The target is a bacterial GIY-YIG domain-containing protein. Its binding site is largely helical, mixing glutamates with nonpolar side chains, and also takes in loop and strand residues.

Target sequence: MDKSAIKKAYKHTKQPMGVYRIRNSQNDKVFIGFATDLPARFNRHKAELKFGSHRNSELQGIWNSFGESAFEFEILDVLDHEKNTQASPVEELHVLAEMWFQKLKKTGDSIVYLKNG

Starting binder, a nanobody: QVQLQESGGGLVQPGGSLRLSCAASGDISSVDRFGWYRQAPGHQRELVAVKLRADYEFYTESVKGRFTISRDNARKMVYLQMNSLKPEDTAVYYCNAARYKDYSDDFDLERYWGQGTQVTVSS

This is the structural model for those sequences.
């Protein structure tokens, strides 16, 4: 691995943040969210759904009905937050997620924003 | 608690330019972001541009390279410079100010809107 590839990998392995979707392969329902730590957020969603404690009752209901194997967790966009900006990562992520929601709504997908998390 | 008033809309030919202005007043020190949205007849209101802090801006794909959001803190003004205008840009343009109620990972935002200004791009 050359120096450029190592430098790029180091940047991306440090808590990737971005916009994601949770989709059910057996219907057209899509859930959109954002996170400052994408791997941790995916793990939290899966843990809560498996134990029946997820805050989004619609997502929990669909999970219970279709089972884990029907679901795909996908990163839509990664935010490269620059340390010297005045905006917090959450502010940037919120704008990015709003733009992705707007983009996906135009394709006719049934989309729900995830709240609190 | 935040009041916004847009101006600068009008009729322009394709390829032309307009500069929209938004005068902000009230408790603007608590505002976390300013933005411009637009709504064409028969469509949902859509985000056009957002200005968070002096160096951070977002643009919807259809306006990148043509529109520039800027801000004059001394005059309490937000601007949208619109170049290379197309008929598809025809809409009512709204200035938006927003404040986060909560910095958690969700969409918890308090918004303030202007009354809108009409932009019509027609040959």
């Amino acid at each position: 691995m050359d120096k450029s590839a190592i430098k790029k990998a180091y940047k991306h392995t440090k808590q990737p943040m971005g916009v994601y979707r949770i989709r059910n392969s057996q219907n057209d329902k899509v859930f959109i969210g954002f996170a400052t730590d994408l791997p941790a957020r995916f793990n939290r969603h899966k843990a809560e759904l498996k134990f029946g404690s997820h805050r989004n009752s619609e997502l929990q209901g669909i999970w219970n009905s279709f089972g884990e194997s029907a679901f795909e967790f996908e990163i839509l966009d990664v935010l490269d937050h620059e340390k010297n900006t005045q905006a917090s990562p959450v502010e940037e992520l919120h704008v990015l997620a709003e733009m992705w929601f707007q983009k996906l709504k135009k394709t006719g997908d049934s989309i729900v924003y995830l709240k609190n998390g | 608690q935040v009041q916004l008033q847009e101006s600068g809309g009008g009729l322009v030919q394709p390829g032309g330019s307009l500069r929209l202005s938004c005068a902000a007043s009230g408790d603007i020190s608590s505002v976390d972001r300013f933005g411009w949205y637009r709504q064409a007849p028969g469509h949902q209101r859509e985000l056009v541009a957002v200005k968070l802090r002096a160096d951070y801006e977002f643009y919807t794909e259809s306006v990148k390279g043509r529109f520039t959001i800027s801000r004059d803190n001394a005059r309490k003004m937000v601007y949208l410079q619109m170049n290379s205008l197309k008929p598809e840009d025809t809409a009512v343009y709204y200035c938006n100010a927003a404040r986060y109620k909560d910095y958690s990972d969700d969409f918890d935002l308090e918004r303030y809107w202007g009354q809108g200004t009409q932009v019509t791009v027609s040959s």

All structures and effects on binding described here are computed, and none has been checked by experiment. Numbering runs sequentially along each chain, without an antibody scheme. Each mutant is made from, and compared with, the parent sequence, meaning the best binder so far.

What does L52→H do in CDR2, where the leucine rests against target A87, E91 and E92?

Prediction: The mutant comes out far behind, with no reliable binding pose. A polar ring probably fits poorly in the space that leucine fills.

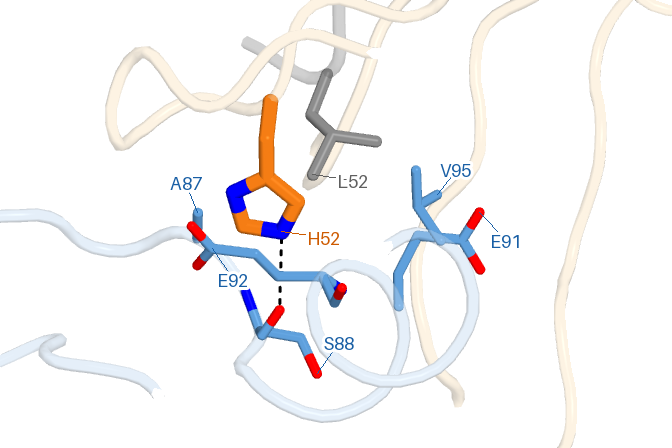
L52→H beside target A87, S88, E91, E92 and V95, with the old side chain gray, the new one orange and target residues blue. The close-ups each come from a single predicted structure, whose polar contacts are dashed; some don't hold up in repeat predictions, and the text doesn't count them.

Binder D32, in CDR1, sits near the like charge of target E91. What follows from D32→N?

Prediction: The change is predicted to stabilize the complex and enters the parent sequence. N32 hydrogen-bonds to target E91. The amide likely relieves repulsion while keeping nearly the same shape.

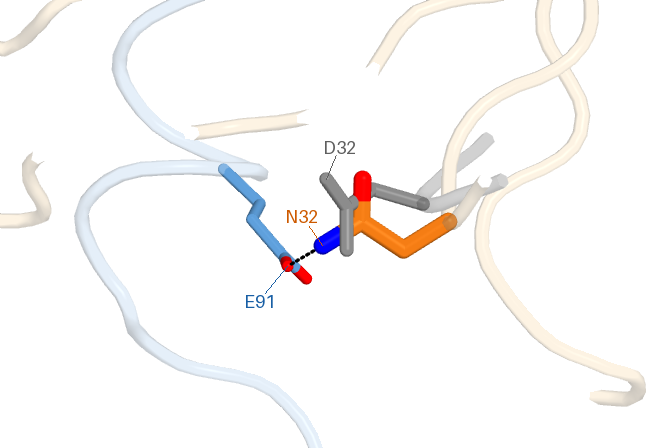
D32→N beside target E91.

How does R33→M + Y59→D + D106→E fare? Binder R33 forms a salt bridge with target E98, Y59 grazes target M99, and D106 brushes target R41, R44 and K115.

Prediction: The combination strongly destabilizes the modeled complex, leaving its pose uncertain. Losing the salt bridge and adding negative charge may both hurt, but their effects cannot be separated.

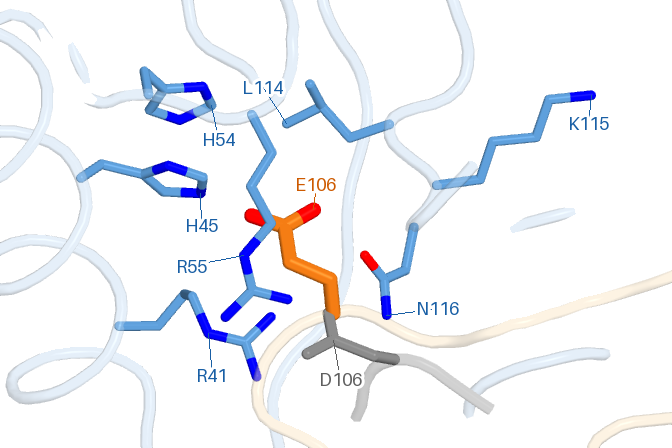
D106→E with target R41, H45, H54, R55, L114, K115 and N116.

What about Y59→W alone, at a CDR2 position that only just reaches target M99?

Prediction: This mutant comes out behind. The tryptophan makes no consistent contact with the target, and so small a difference in contacts leaves the cost unexplained.

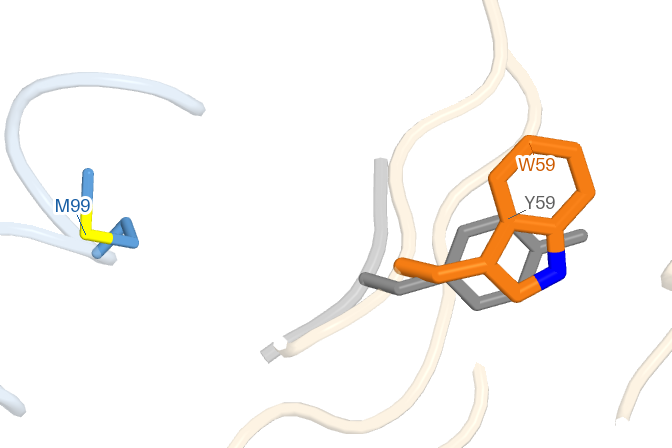
Y59→W near target M99.

Binder F58, also in CDR2, lies against target V95, L96 and M99. What is the effect of F58→W?

Prediction: The complex is predicted to be greatly destabilized, and the binder cannot be placed with confidence. This nonpolar patch may have room for a phenyl ring but not the larger indole.

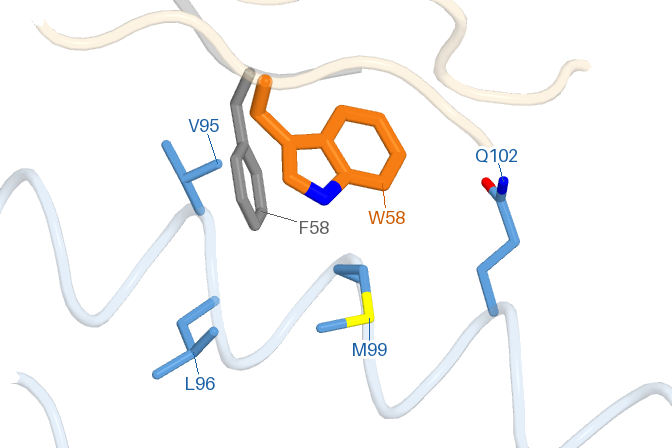
F58→W with target V95, L96, M99 and Q102.

What happens with R33→E + Y103→N + D105→G? Binder R33 pairs with target E98. In CDR3, Y103 touches target S88 and hydrogen-bonds to target E91, while D105 touches target A35 and hydrogen-bonds to target T36.

Prediction: The mutant falls far behind and has no dependable pose. A glutamate at position 33 would plausibly repel target E98, though shortening the two CDR3 side chains could matter as well.

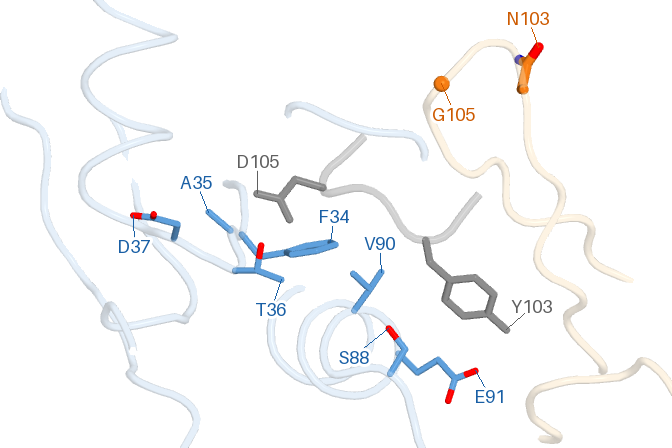
D105→G + Y103→N, overlaid on the parent pose, with target residues including A35, T36, S88 and E91.

The ring of binder Y100, in CDR3, lies against target E91 and H94 and hydrogen-bonds to the latter. How does Y100→R compare?

Prediction: Arginine comes out behind. It only skims target S88, V90 and E91, and binder L52 loses contact with target V95. A complementary charge apparently cannot replace the fit of the tyrosine.

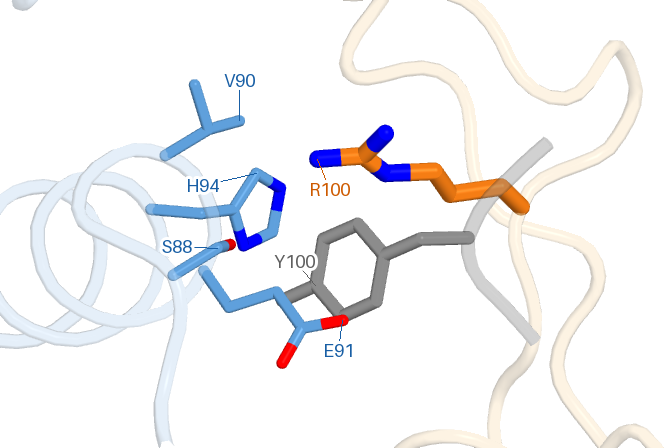
Y100→R with target S88, V90, E91 and H94.

In CDR2, R53 touches target A87 and forms a salt bridge with target E92. What does R53→K do?

Prediction: The two designs are about level, so the parent sequence keeps arginine. Lysine holds no lasting target contact, which suggests that this salt bridge contributes little overall.

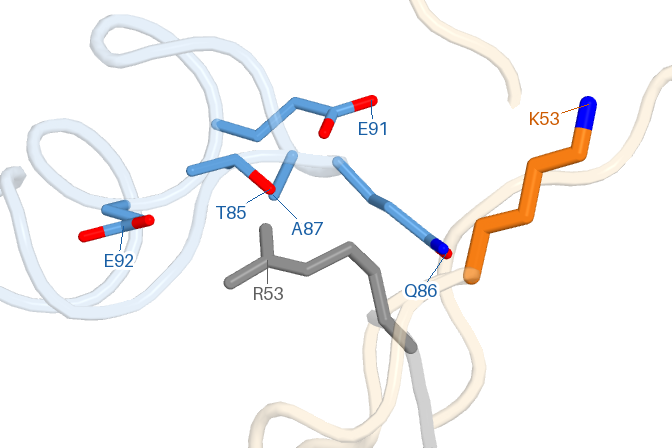
R53→K with target T85, Q86, A87, E91 and E92.

Binder L52 now contacts target E91, E92 and V95. What comes of L52→I?

Prediction: Isoleucine comes out ahead and is carried forward. It sits against target A87 and E91. Nearby, binder D55 gains contact with target T85 and a hydrogen bond to the backbone of target Q86, and binder Y56 reaches target A87, although N32 loses its hydrogen bond. Branching closer to the backbone may help CDR2 settle against the target loop.

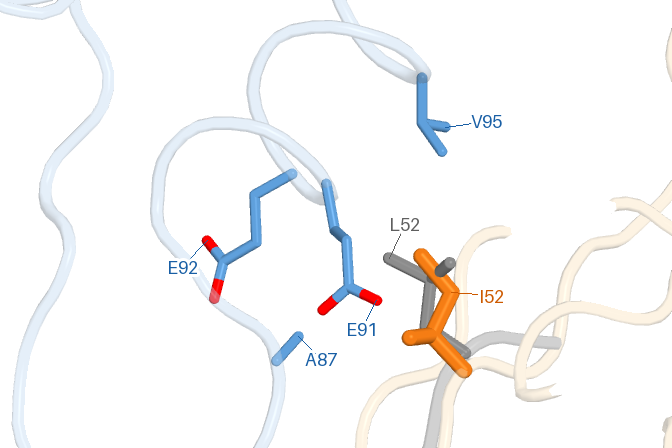
L52→I with target A87, E91, E92 and V95.

How does I52→N + Y100→L + Y103→T fare? Binder I52 touches target A87 and E91, and both tyrosines lie against that glutamate. Y100 hydrogen-bonds to target H94, and Y103 to target E91.

Prediction: Together these changes are predicted to destabilize the complex severely, and no trustworthy pose emerges. Disturbing three neighbors of target E91 probably removes too much packing, but no single change can be blamed.

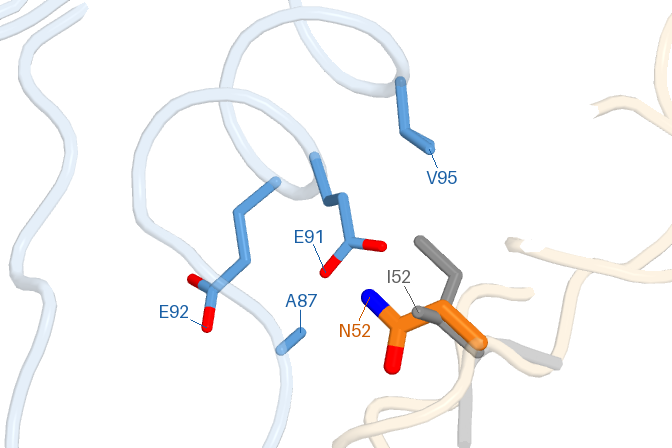
I52→N, overlaid on the parent pose, with target A87, E91, E92 and V95.

Binder D106, in CDR3, currently forms a salt bridge with target R55. What follows from D106→L?

Prediction: The mutant comes out behind, and its pose shifts. Leucine lies against target H94, A97, E98, F101 and Y113, but binder F107 leaves target F34 and H94, and binder D105 loses a hydrogen bond to target T36. The new packing seems not to repay the interactions it displaces.

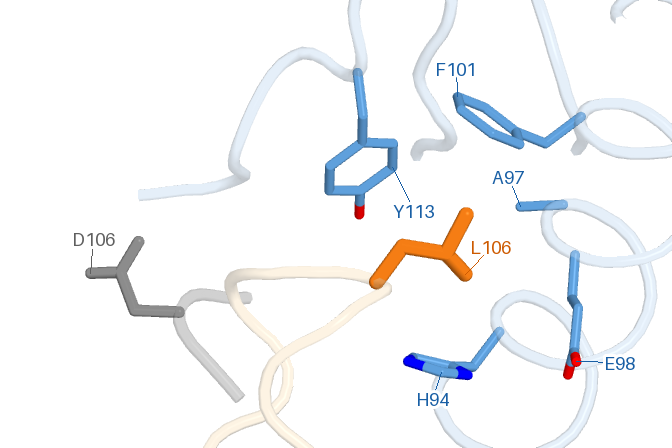
D106→L, with the parent binder overlaid on the new pose, beside target H94, A97, E98, F101 and Y113.

What is the effect of I52→V, where isoleucine meets target A87 and E91?

Prediction: Valine is predicted to destabilize the complex. It touches the same two residues, and hydrogen bonds appear elsewhere, while binder F107 loses target F34. The contacts give no clear explanation, though the smaller side chain may fill the space less well.

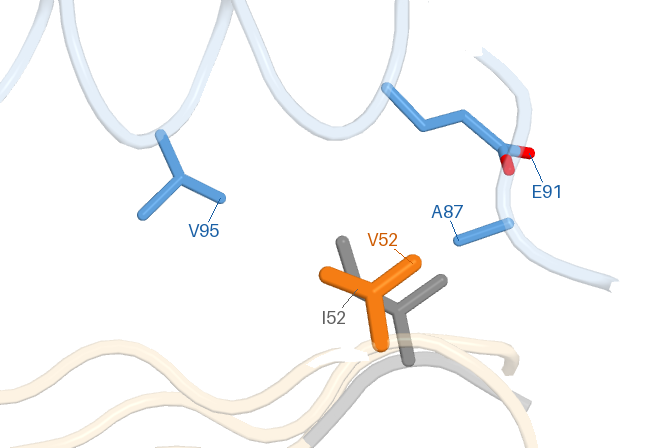
I52→V with target A87, E91 and V95.

What happens with A54→N + Y56→R + D102→I? In CDR2, A54 grazes target Q86, and Y56 lies against target A87, E92 and V95. D102, in CDR3, has no regular partner on the target.

Prediction: This mutant comes out ahead and becomes the parent sequence. N54 hydrogen-bonds to target Q86, R56 forms a salt bridge with target E92, and I102 meets target V90. Binder N32 regains its hydrogen bond, while Y103, D105 and L109 each lose an interaction. Each new side chain looks chemically suited to its partner, but the credit belongs to the set.

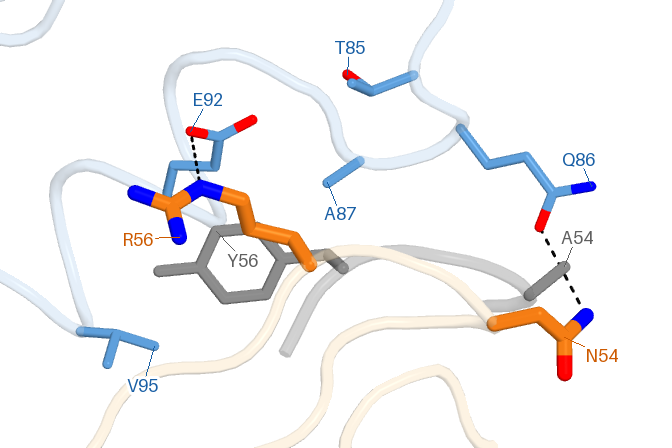
Y56→R + A54→N with target T85, Q86, A87, E92 and V95.

In this setting, binder I52 touches target A87, E91, E92 and V95. What does the reversal I52→L do?

Prediction: Computed stability is essentially unchanged, and isoleucine stays. Leucine contacts only the two glutamates. Binder D55 loses its hold on target T85 and Q86, while binder N54 picks up target A87 and E92, perhaps compensating. The earlier advantage of isoleucine seems to depend on its neighbors.

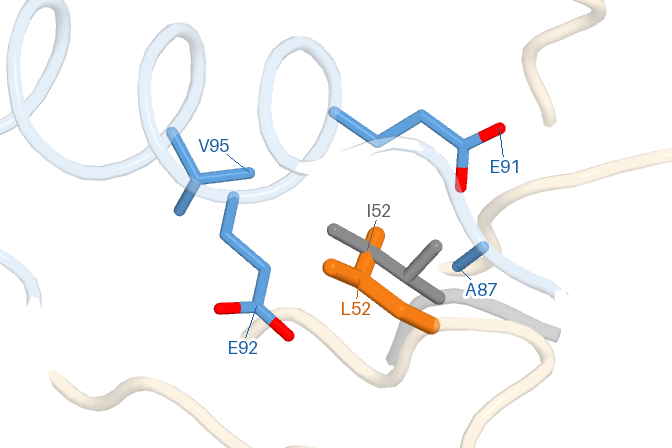
I52→L with target A87, E91, E92 and V95.

How does I52→L + A98→K + F107→Y compare? Binder I52 again starts against target A87, E91, E92 and V95. In CDR3, A98 has no consistent target contact, and F107 rests on target F34, V90 and H94.

Prediction: The mutant comes out neither ahead nor behind and is not adopted. L52 touches the two glutamates, and K98 finds no stable partner. Y107 keeps the ring's contacts and adds a hydrogen bond from its backbone to target K115. Gains and losses elsewhere may cancel.

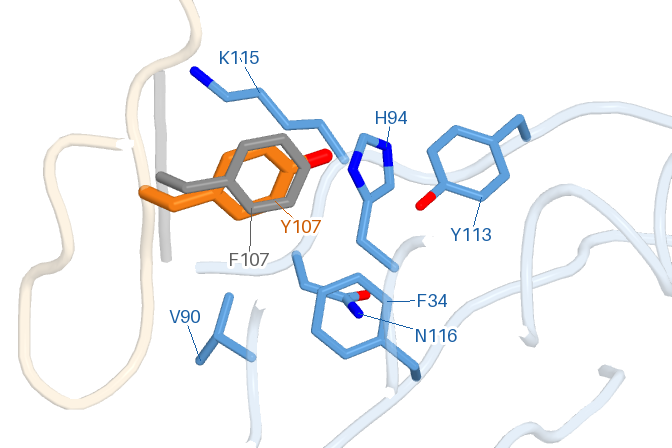
F107→Y within the triple mutant, with target F34, V90, H94, Y113, K115 and N116.

What does F107→Y do alone, where phenylalanine meets target F34, V90 and H94?

Prediction: It makes no appreciable difference, and the parent sequence stands. Tyrosine keeps those contacts and hydrogen-bonds to target H94, while binder Q44 and T60 lose hydrogen bonds to target K105 and Q102. The shared aromatic ring probably matters more than the hydroxyl.

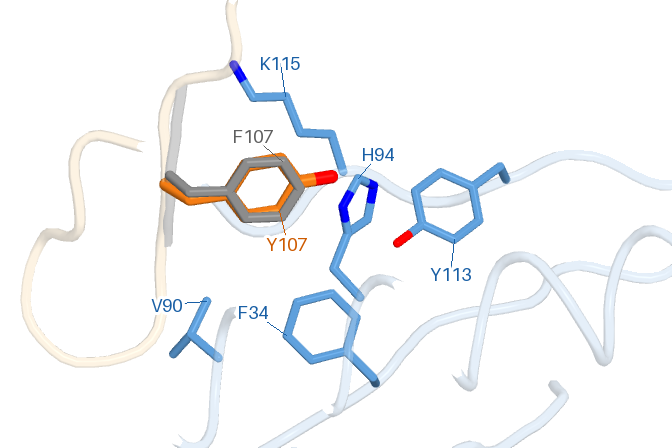
F107→Y with target F34, V90, H94, Y113 and K115.

The best design overall carries D32→N + L52→I + A54→N + Y56→R + D102→I. It comes out far ahead of the starting binder in the prediction, with a confidently modeled interface.

Its sequence: QVQLQESGGGLVQPGGSLRLSCAASGDISSVNRFGWYRQAPGHQRELVAVKIRNDREFYTESVKGRFTISRDNARKMVYLQMNSLKPEDTAVYYCNAARYKIYSDDFDLERYWGQGTQVTVSS

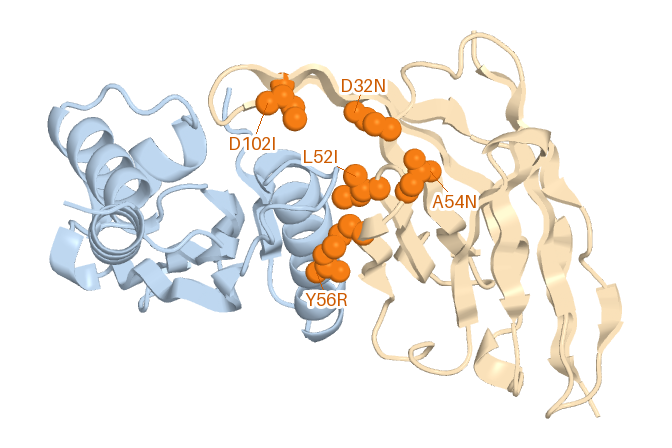
The whole final complex, with the target pale blue, the binder pale orange and side chains that differ from the start as orange spheres.

Against this target, the predictions favor neutral hydrogen-bonding or positive side chains facing the acidic helix: binder N32 at target E91, R56 at target E92, and R33 and R111 at target E98. They also favor close packing around those charges, with isoleucine at binder position 52 (or leucine, given suitable neighbors), phenylalanine at 58 against target V95 and M99, tyrosine at 100 against target E91 and H94, and phenylalanine or tyrosine at 107 against target F34, V90 and H94. An amide at binder position 54 and a nonpolar side chain at 102 are supported only as a set with R56.

The predictions argue against an acid at binder position 32, histidine or valine at 52, tryptophan at 58 or 59, arginine at 100 and leucine at 106. They also suggest keeping R33, although it is replaced only alongside other changes.